# Substitutions in a minibinder against Paenibacillus UreE

The target is the urease accessory protein UreE from Paenibacillus.

Target sequence: MIIEQIVGNLDRLDPEEIKKRHTEKVYLESSDLVKRIQRVKTDHGKEIGIRLKDPRDLVAGDILYMDDTNMIVIDVLSDDLIVIRPRSLKEMGTIAHQLGNRHLPAQFEGDEMLVQYDYLVEELLMQLGIPYQREERKVKQAFRHIGHSHG

Starting binder, the first template: SLEALKKKYKGYSLEQLLAEDQEVMEELLKEAYEQIAEEYRRAGSTDSPEVTEAKIRRDVADLGAFTYRLYLEEYMEVWRSQQ

Structure prediction before any mutation:
């Protein structure tokens, strides 16, 4: 089976359309979401080739295949993250500037800034006194530097 | 889907189908090369640059062969259905 385009995403599918189908999953590391050509395996052991002409990244919940009774869906494995909870715009600006100087990509969820675990980042946050927590979390999209979003 | 491919490529020769695939594959394999090379760099191998380059090119070629075989299987089915 070769996948040349994404059919849709679970976020945009009615719950009844999800419920009526058997769901096979392709578990990806978040770093694999940027790969437009890759060899993957479903949780049922089916080997699939992904070969996307569209220059967009894969995201969690992307539907690779769908018929009336079955679908194959992307699920993203957890990352070991630092979840940064700045108390002010000044703290957010300070840490964002420091991470930018280190070329470390980040994601934002509400008031939280997410980065992949790095002991130097943890040391920096302790030194700055900025609240954070280390936790495992599934991200919806890949961590990317600005200017590398299309390969 | 197979039905969409049959409609899109109606009347194509095998040579025309393979030529269209080659252009898509060249684009994607250039991207794959850069991604695979980055993965080797981050892994911190002790191999020489020449050995590392050979491994990168092998992994890119293996990916290309795998996806091309799957592509060919679908388009061969389309092409046979038009004979």
């Amino acid at each position: 089976m070769i996948i040349e385009q994404i059919v849709g995403n679970l976020d945009r599918l009615d719950p009844e359309e999800i419920k009526k189908r058997h769901t096979e999953k392709v578990y990806l590391e978040s770093s694999d979401l940027v790969k437009r050509i890759q060899r993957v395996k479903t949780d049922h052991g089916k080997e699939i080739g992904i070969r996307l002409k569209d220059p967009r990244d894969l995201v969690a919940g992307d539907i690779l295949y769908m018929d009336d009774t079955n679908m194959i869906v992307i699920d993203v494995l957890s990352d070991d993250l630092i979840v940064i909870r700045p108390r002010s715009l000044k703290e957010m600006g300070t840490i964002a500037h420091q991470l930018g100087n280190r070329h470390l990509p980040a994601q934002f969820e509400g008031d939280e800034m997410l980065v992949q675990y790095d002991y130097l980042v943890e040391e920096l946050l302790m030194q700055l006194g900025i609240p954070y927590q280390r936790e495992e979390r599934k991200v919806k999209q890949a961590f990317r530097h600005i200017g590398h979003s299309h390969g | 889907s197979l039905e969409a491919l049959k409609k899109k490529y109606k009347g194509y020769s095998l040579e025309q189908l393979l030529a269209e695939d080659q252009e898509v594959m060249e684009e994607l394999l250039k991207e794959a090369y850069e991604q695979i090379a980055e993965e080797y760099r981050r892994a911190g191998s002790t191999d020489s640059p020449e050995v590392t380059e050979a491994k990168i090119r092998r992994d890119v070629a293996d990916l290309g062969a795998f996806t091309y075989r799957l592509y060919l299987e679908e388009y061969m089915e389309v092409w046979r259905s038009q004979q």

All structures and effects on binding described here are computed estimates, and none has been tested by experiment.

## Candidate 1: A65M

For the A65M variant, predicted binding deteriorates sharply. A65, in the binder's third helix, has no steady contact with the target, and the methionine variant cannot be placed on UreE with confidence. The contacts do not explain the loss. The starting design remains the template.

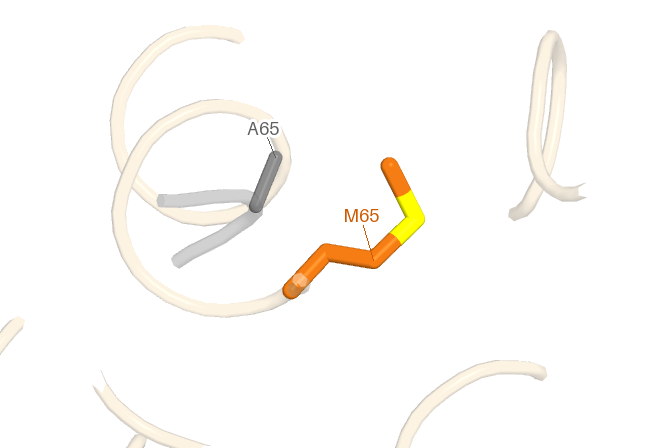
A65M overlaid on the template's pose, with the old side chain gray and the new one orange; target residues, blue when shown, are too distant to appear. Throughout, dashed lines are the polar contacts of just the one model drawn; the discussion ignores those that don't recur across predictions.

## Candidate 2: L28K

The L28K substitution seems to hurt modeled binding badly. L28, in the binder's second helix, rests against target R36, I37 and R51. With lysine, no reliable complex emerges, plausibly because a positive charge replaces a nonpolar contact beside two arginines. The template keeps L28.

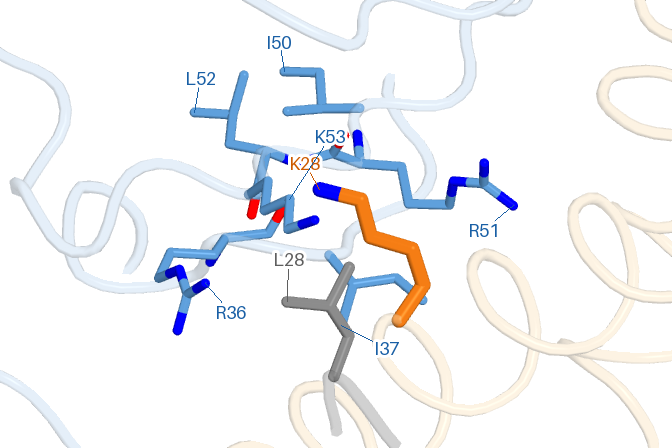
L28K overlaid on the template's pose, near target R36, I37 and R51.

## Candidate 3: F66E

With F66E, predicted binding moves steeply downward. The F66 ring, on the binder's third helix, lies across target strand residues R39, E47, I48 and G49. The variant has no dependable pose. Glutamate might pair with target R39, but it gives up the broad ring and may repel target E47. F66 stays.

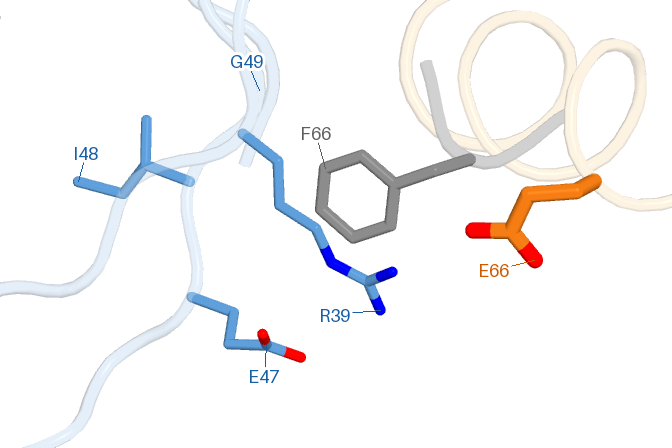
F66E overlaid on the template's pose, with target R39, E47, I48 and G49.

## Candidate 4: V24A+F66M+L70R

Computed binding by V24A+F66M+L70R falls far behind that of the template. Binder V24 only grazes target R51 and K53, whereas F66 covers the strand surface and L70 meets target I2. The variant's placement is uncertain. Disturbed packing along the third helix is a reasonable suspect, though this candidate cannot separate the three effects. None of the substitutions is kept.

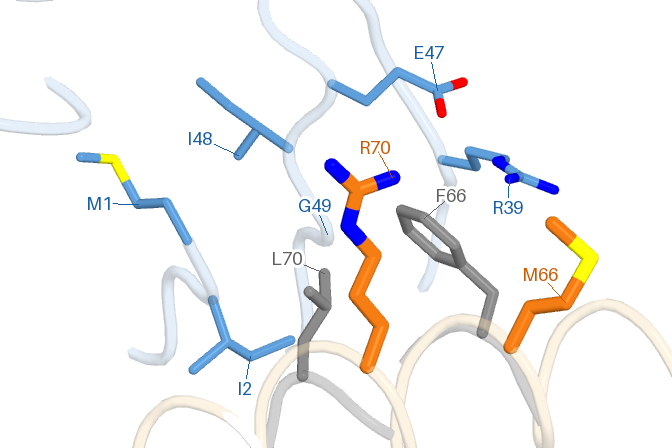
F66M and L70R overlaid on the template's pose, near target I2, R39 and E47 to G49.

## Candidate 5: E31S

For the E31S variant, binding is expected to weaken greatly. E31, on the binder's second helix, forms a salt bridge with R36 in a target loop. Serine is short and neutral, so the missing charge pair may be why no convincing complex forms. The template retains E31.

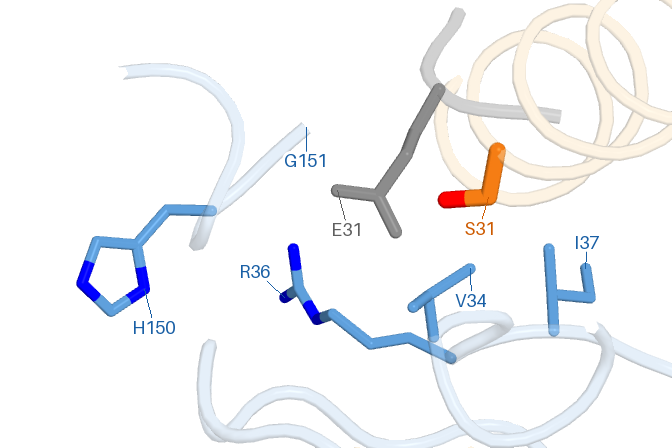
E31S overlaid on the template's pose, near target V34, R36 and I37.

## Candidate 6: T67P

The T67P substitution appears to do severe harm to predicted binding. Binder T67 touches target I2 and I37, while the variant finds no clear position. Proline lacks the backbone hydrogen needed for helical hydrogen bonding and probably distorts the third helix where it meets UreE. It is discarded.

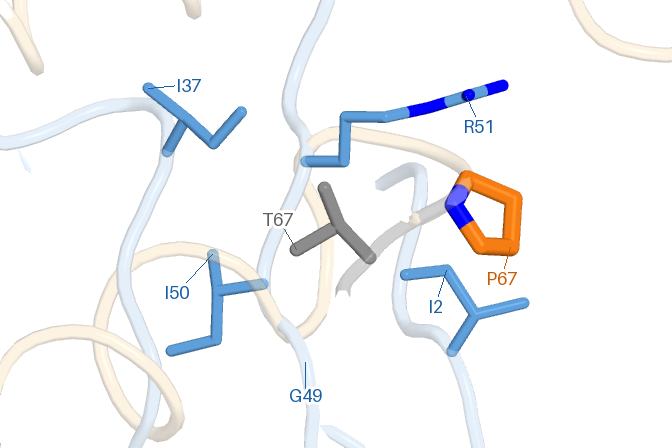
T67P overlaid on the template's pose, with target I2, I37 and G49 to R51.

## Candidate 7: L28N

For L28N, the direction of modeled binding is strongly downward. Leucine's packing against target R36, I37 and R51 gives way to an unreliable pose. Since neutral asparagine fares poorly, as lysine does, the common problem is probably the loss of nonpolar surface. The template is unchanged.

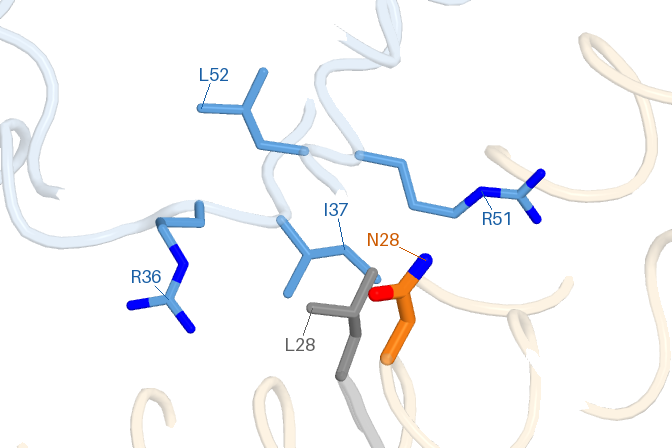
L28N with target R36, I37, R51 and L52.

## Candidate 8: F66R

Predicted binding by F66R trails the template's by a wide margin. Arginine could in principle pair with target E47, but it would also approach target R39, and no trustworthy arrangement results. The losses with both charges suggest that this patch suits an uncharged ring, lying over target G49, which has no side chain. F66 is retained.

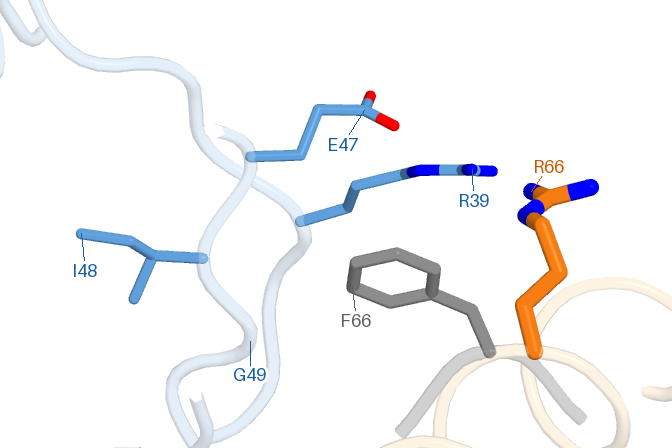
F66R overlaid on the template's pose, with target R39, E47, I48 and G49.

## Candidate 9: Y71S

For the Y71S variant, computed binding deteriorates markedly. Y71, in the binder's third helix, leans against target R51, and aromatic rings are often good partners for arginine. Serine probably cannot span that gap, and the variant's docking is ill defined. Y71 stays.

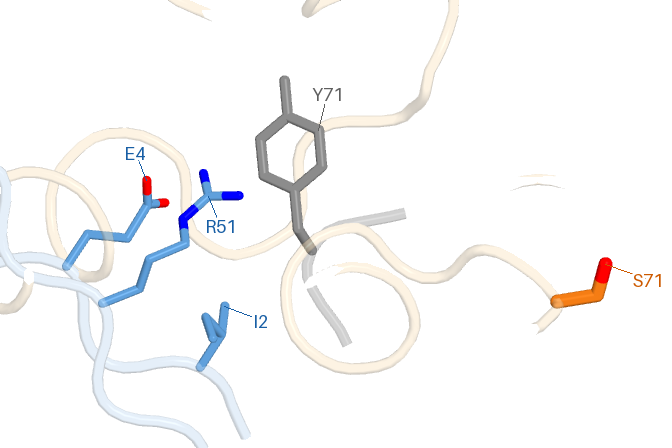
Y71S overlaid on the template's pose, with target I2, E4 and R51.

## Candidate 10: V24I+L29I+E39I

The V24I+L29I+E39I combination seems very damaging to predicted binding. On the binder's second helix, V24 brushes target R51 and K53, and L29 brushes target I37. Binder E39 forms a salt bridge with target K35, despite lying near the like-charged target D32. The variant lacks a credible pose, perhaps through loss of that bridge or altered helix packing. All three substitutions are dropped.

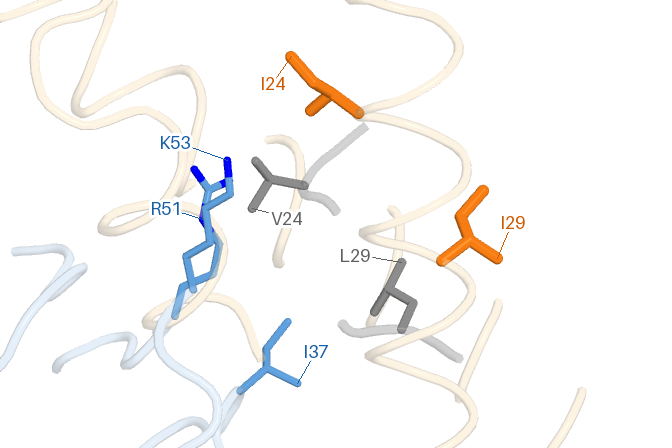
V24I and L29I overlaid on the template's pose, with target I37, R51 and K53.

## Candidate 11: E31S+E39V+E74Q

With E31S+E39V+E74Q, expected binding turns sharply downward. The binder gives up the glutamates that pair with target R36 and K35, along with E74, which touches target I2, and its position becomes uncertain. E31S is already very costly alone, so little can be inferred about its companions. The template stands.

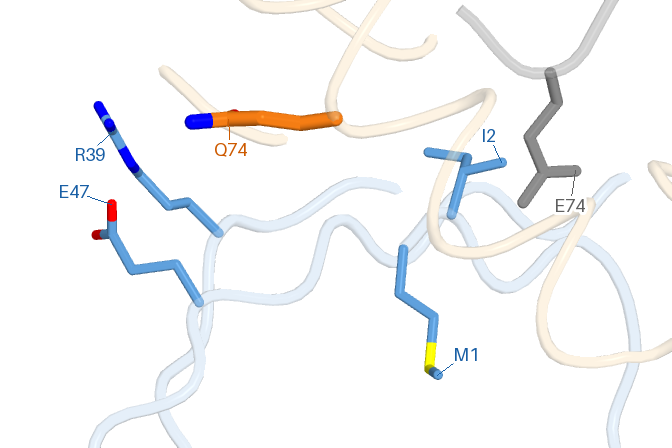
E74Q overlaid on the template's pose, with target M1, I2, R39 and E47.

## Candidate 12: L70R

Modeled binding by L70R is far weaker than the template's. L70, on the binder's third helix, makes a hydrophobic contact with target I2. Arginine's charged tip is presumably a poor partner for isoleucine, and no secure pose is found. This substitution alone is thus enough for a large loss like that of candidate 4. L70 is kept.

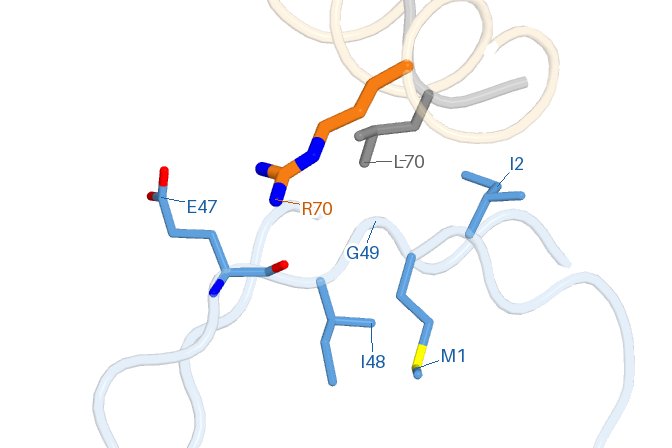
L70R overlaid on the template's pose, with target M1, I2 and E47 to G49.

## Candidate 13: L70T

For the L70T variant, predicted binding worsens greatly. Threonine is uncharged, but shorter, more polar and less favorable in a helix than leucine, and the complex is again unresolved. Together with L70R, this suggests that target I2 needs a nonpolar partner with enough reach. The template does not change.

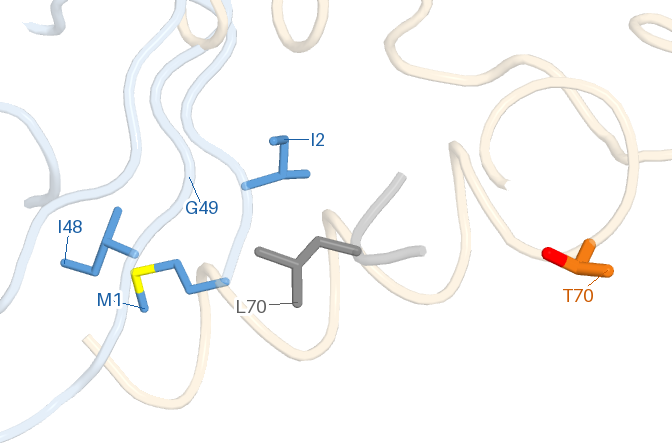
L70T overlaid on the template's pose, with target M1, I2, I48 and G49.

## Candidate 14: E27V+L63N+F66G

The E27V+L63N+F66G combination appears to hurt computed binding severely. Binder E27 scarcely reaches target R36, but L63 sits against target I37 and Q38, beside the patch covered by binder F66. The variant cannot be placed reliably. Removing two hydrophobic side chains from the third helix is a likely cause, though their shares are unknown. The set is rejected.

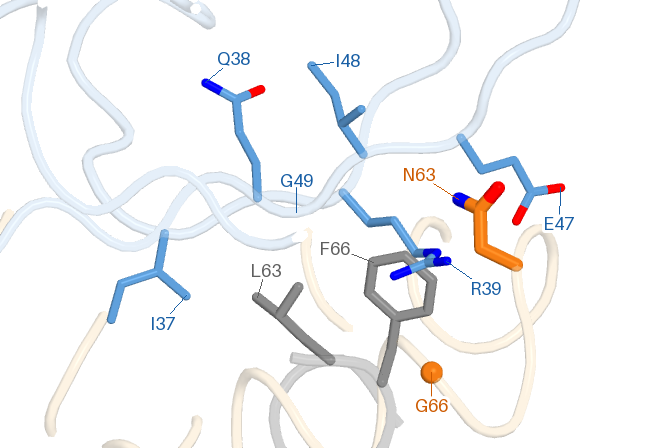
F66G and L63N with target I37 to R39 and E47 to G49.

## Candidate 15: D21M

With D21M, predicted binding moves steeply upward. D21, on the binder's second helix, forms a salt bridge with target R51, whereas M21 has no lasting target contact. Elsewhere, binder E39 gains packing against target K35, while binder Y71 and E74 lose theirs against target R51 and I2, respectively.

These contacts do not readily explain the gain. Releasing the salt bridge may let the binder settle differently, but that is conjecture. The D21M variant becomes the template.

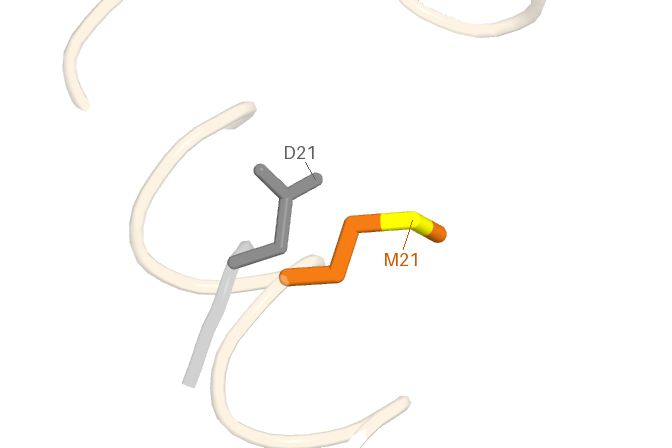
D21M, with the previous binder overlaid on the new pose and no target residue near enough to draw.

## Candidate 16: E20R

Computed binding by E20R resembles that of the template. Neither glutamate nor arginine at this second-helix position keeps contact with UreE, which probably explains why reversing the charge matters so little. The template retains E20.

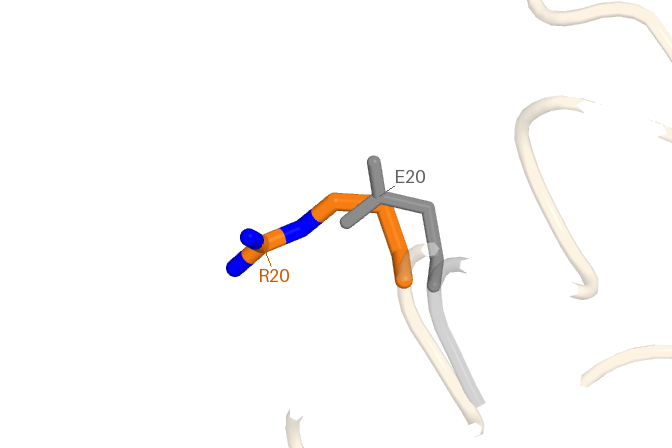
E20R, with no target residue near enough to draw.

## Candidate 17: A4R+T67F+E73Q

For the A4R+T67F+E73Q variant, predicted binding improves. In the current template, T67 touches only target I2. F67 keeps that contact and extends over target I37, Q38, G49, I50 and R51. Binder positions 4, in the first helix, and 73, in the third, make no steady target contact before or after. Binder Q35 gains packing against target I37 as binder L28 loses it, and binder Y71 gives up its hydrogen bond and packing with target E4.

A ring that covers more of the strand surface is the most plausible source of the gain, although T67F is never tested alone. All three substitutions enter the template.

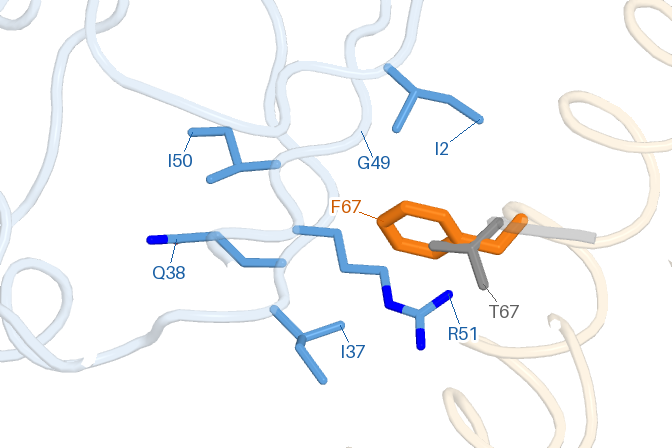
T67F with target I2, I37, Q38, G49, I50 and R51.

## Candidate 18: E31Y+E39D+R69L

The E31Y+E39D+R69L combination seems to hurt modeled binding. In this template, E31 forms its salt bridge with target R51, while Y31 merely skims target I37 and R51. Shortening binder E39 to aspartate leaves only faint contact with target K35, and R69L removes a positive charge near target R39 without adding a contact. Binder E27 now pairs with target R51, and binder Y71 shifts its hydrogen bond from target R51 to E4.

The weakened contacts apparently outweigh the new bridge and any relief of repulsion, though no single substitution can be blamed. The template stays as it is.

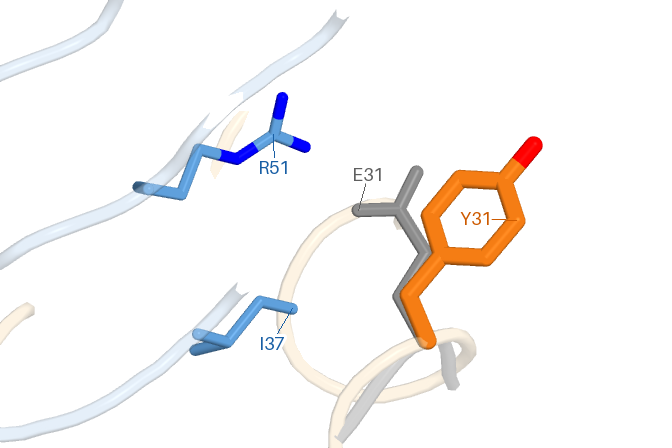
E31Y with target I37 and R51.

## The resulting design: A4R+D21M+T67F+E73Q

Candidate 17 is the best design overall, with a confidently modeled interface and far better predicted binding than the starting binder.

Final sequence: SLERLKKKYKGYSLEQLLAEMQEVMEELLKEAYEQIAEEYRRAGSTDSPEVTEAKIRRDVADLGAFFYRLYLQEYMEVWRSQQ

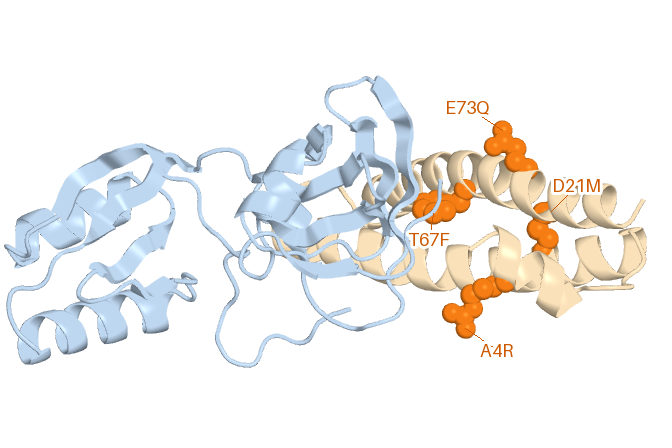
The whole final complex, with UreE pale blue, the binder pale orange and the side chains of A4R+D21M+T67F+E73Q as orange spheres.

## What UreE asks of a binder

The predictions favor a hydrophobic and aromatic face on the binder's third helix. L63 meets target I37 and Q38, F66 covers target R39 and E47 to G49, and F67 spans target I2 and the neighboring strands. L70 and Y71 both rest on target I2, and the tyrosine also hydrogen bonds to target R51.

On the second helix, they favor nonpolar L28 and acidic E31 around target R51, which also takes part in a backbone hydrogen bond with binder V24. Binder Q35 hydrogen bonds to the backbone of target R36 and I37, and binder E39 lies against target K35, though neither is varied alone. At binder position 21, methionine is preferred to a salt-bridging aspartate, so a modeled charge pair is not always worth preserving.

The predictions disfavor charged or small polar replacements for the binder's packing residues, proline within its third helix, and loss of the acid at position 31. They also disfavor methionine at binder position 65, a reminder that a residue without target contacts is not necessarily free to change.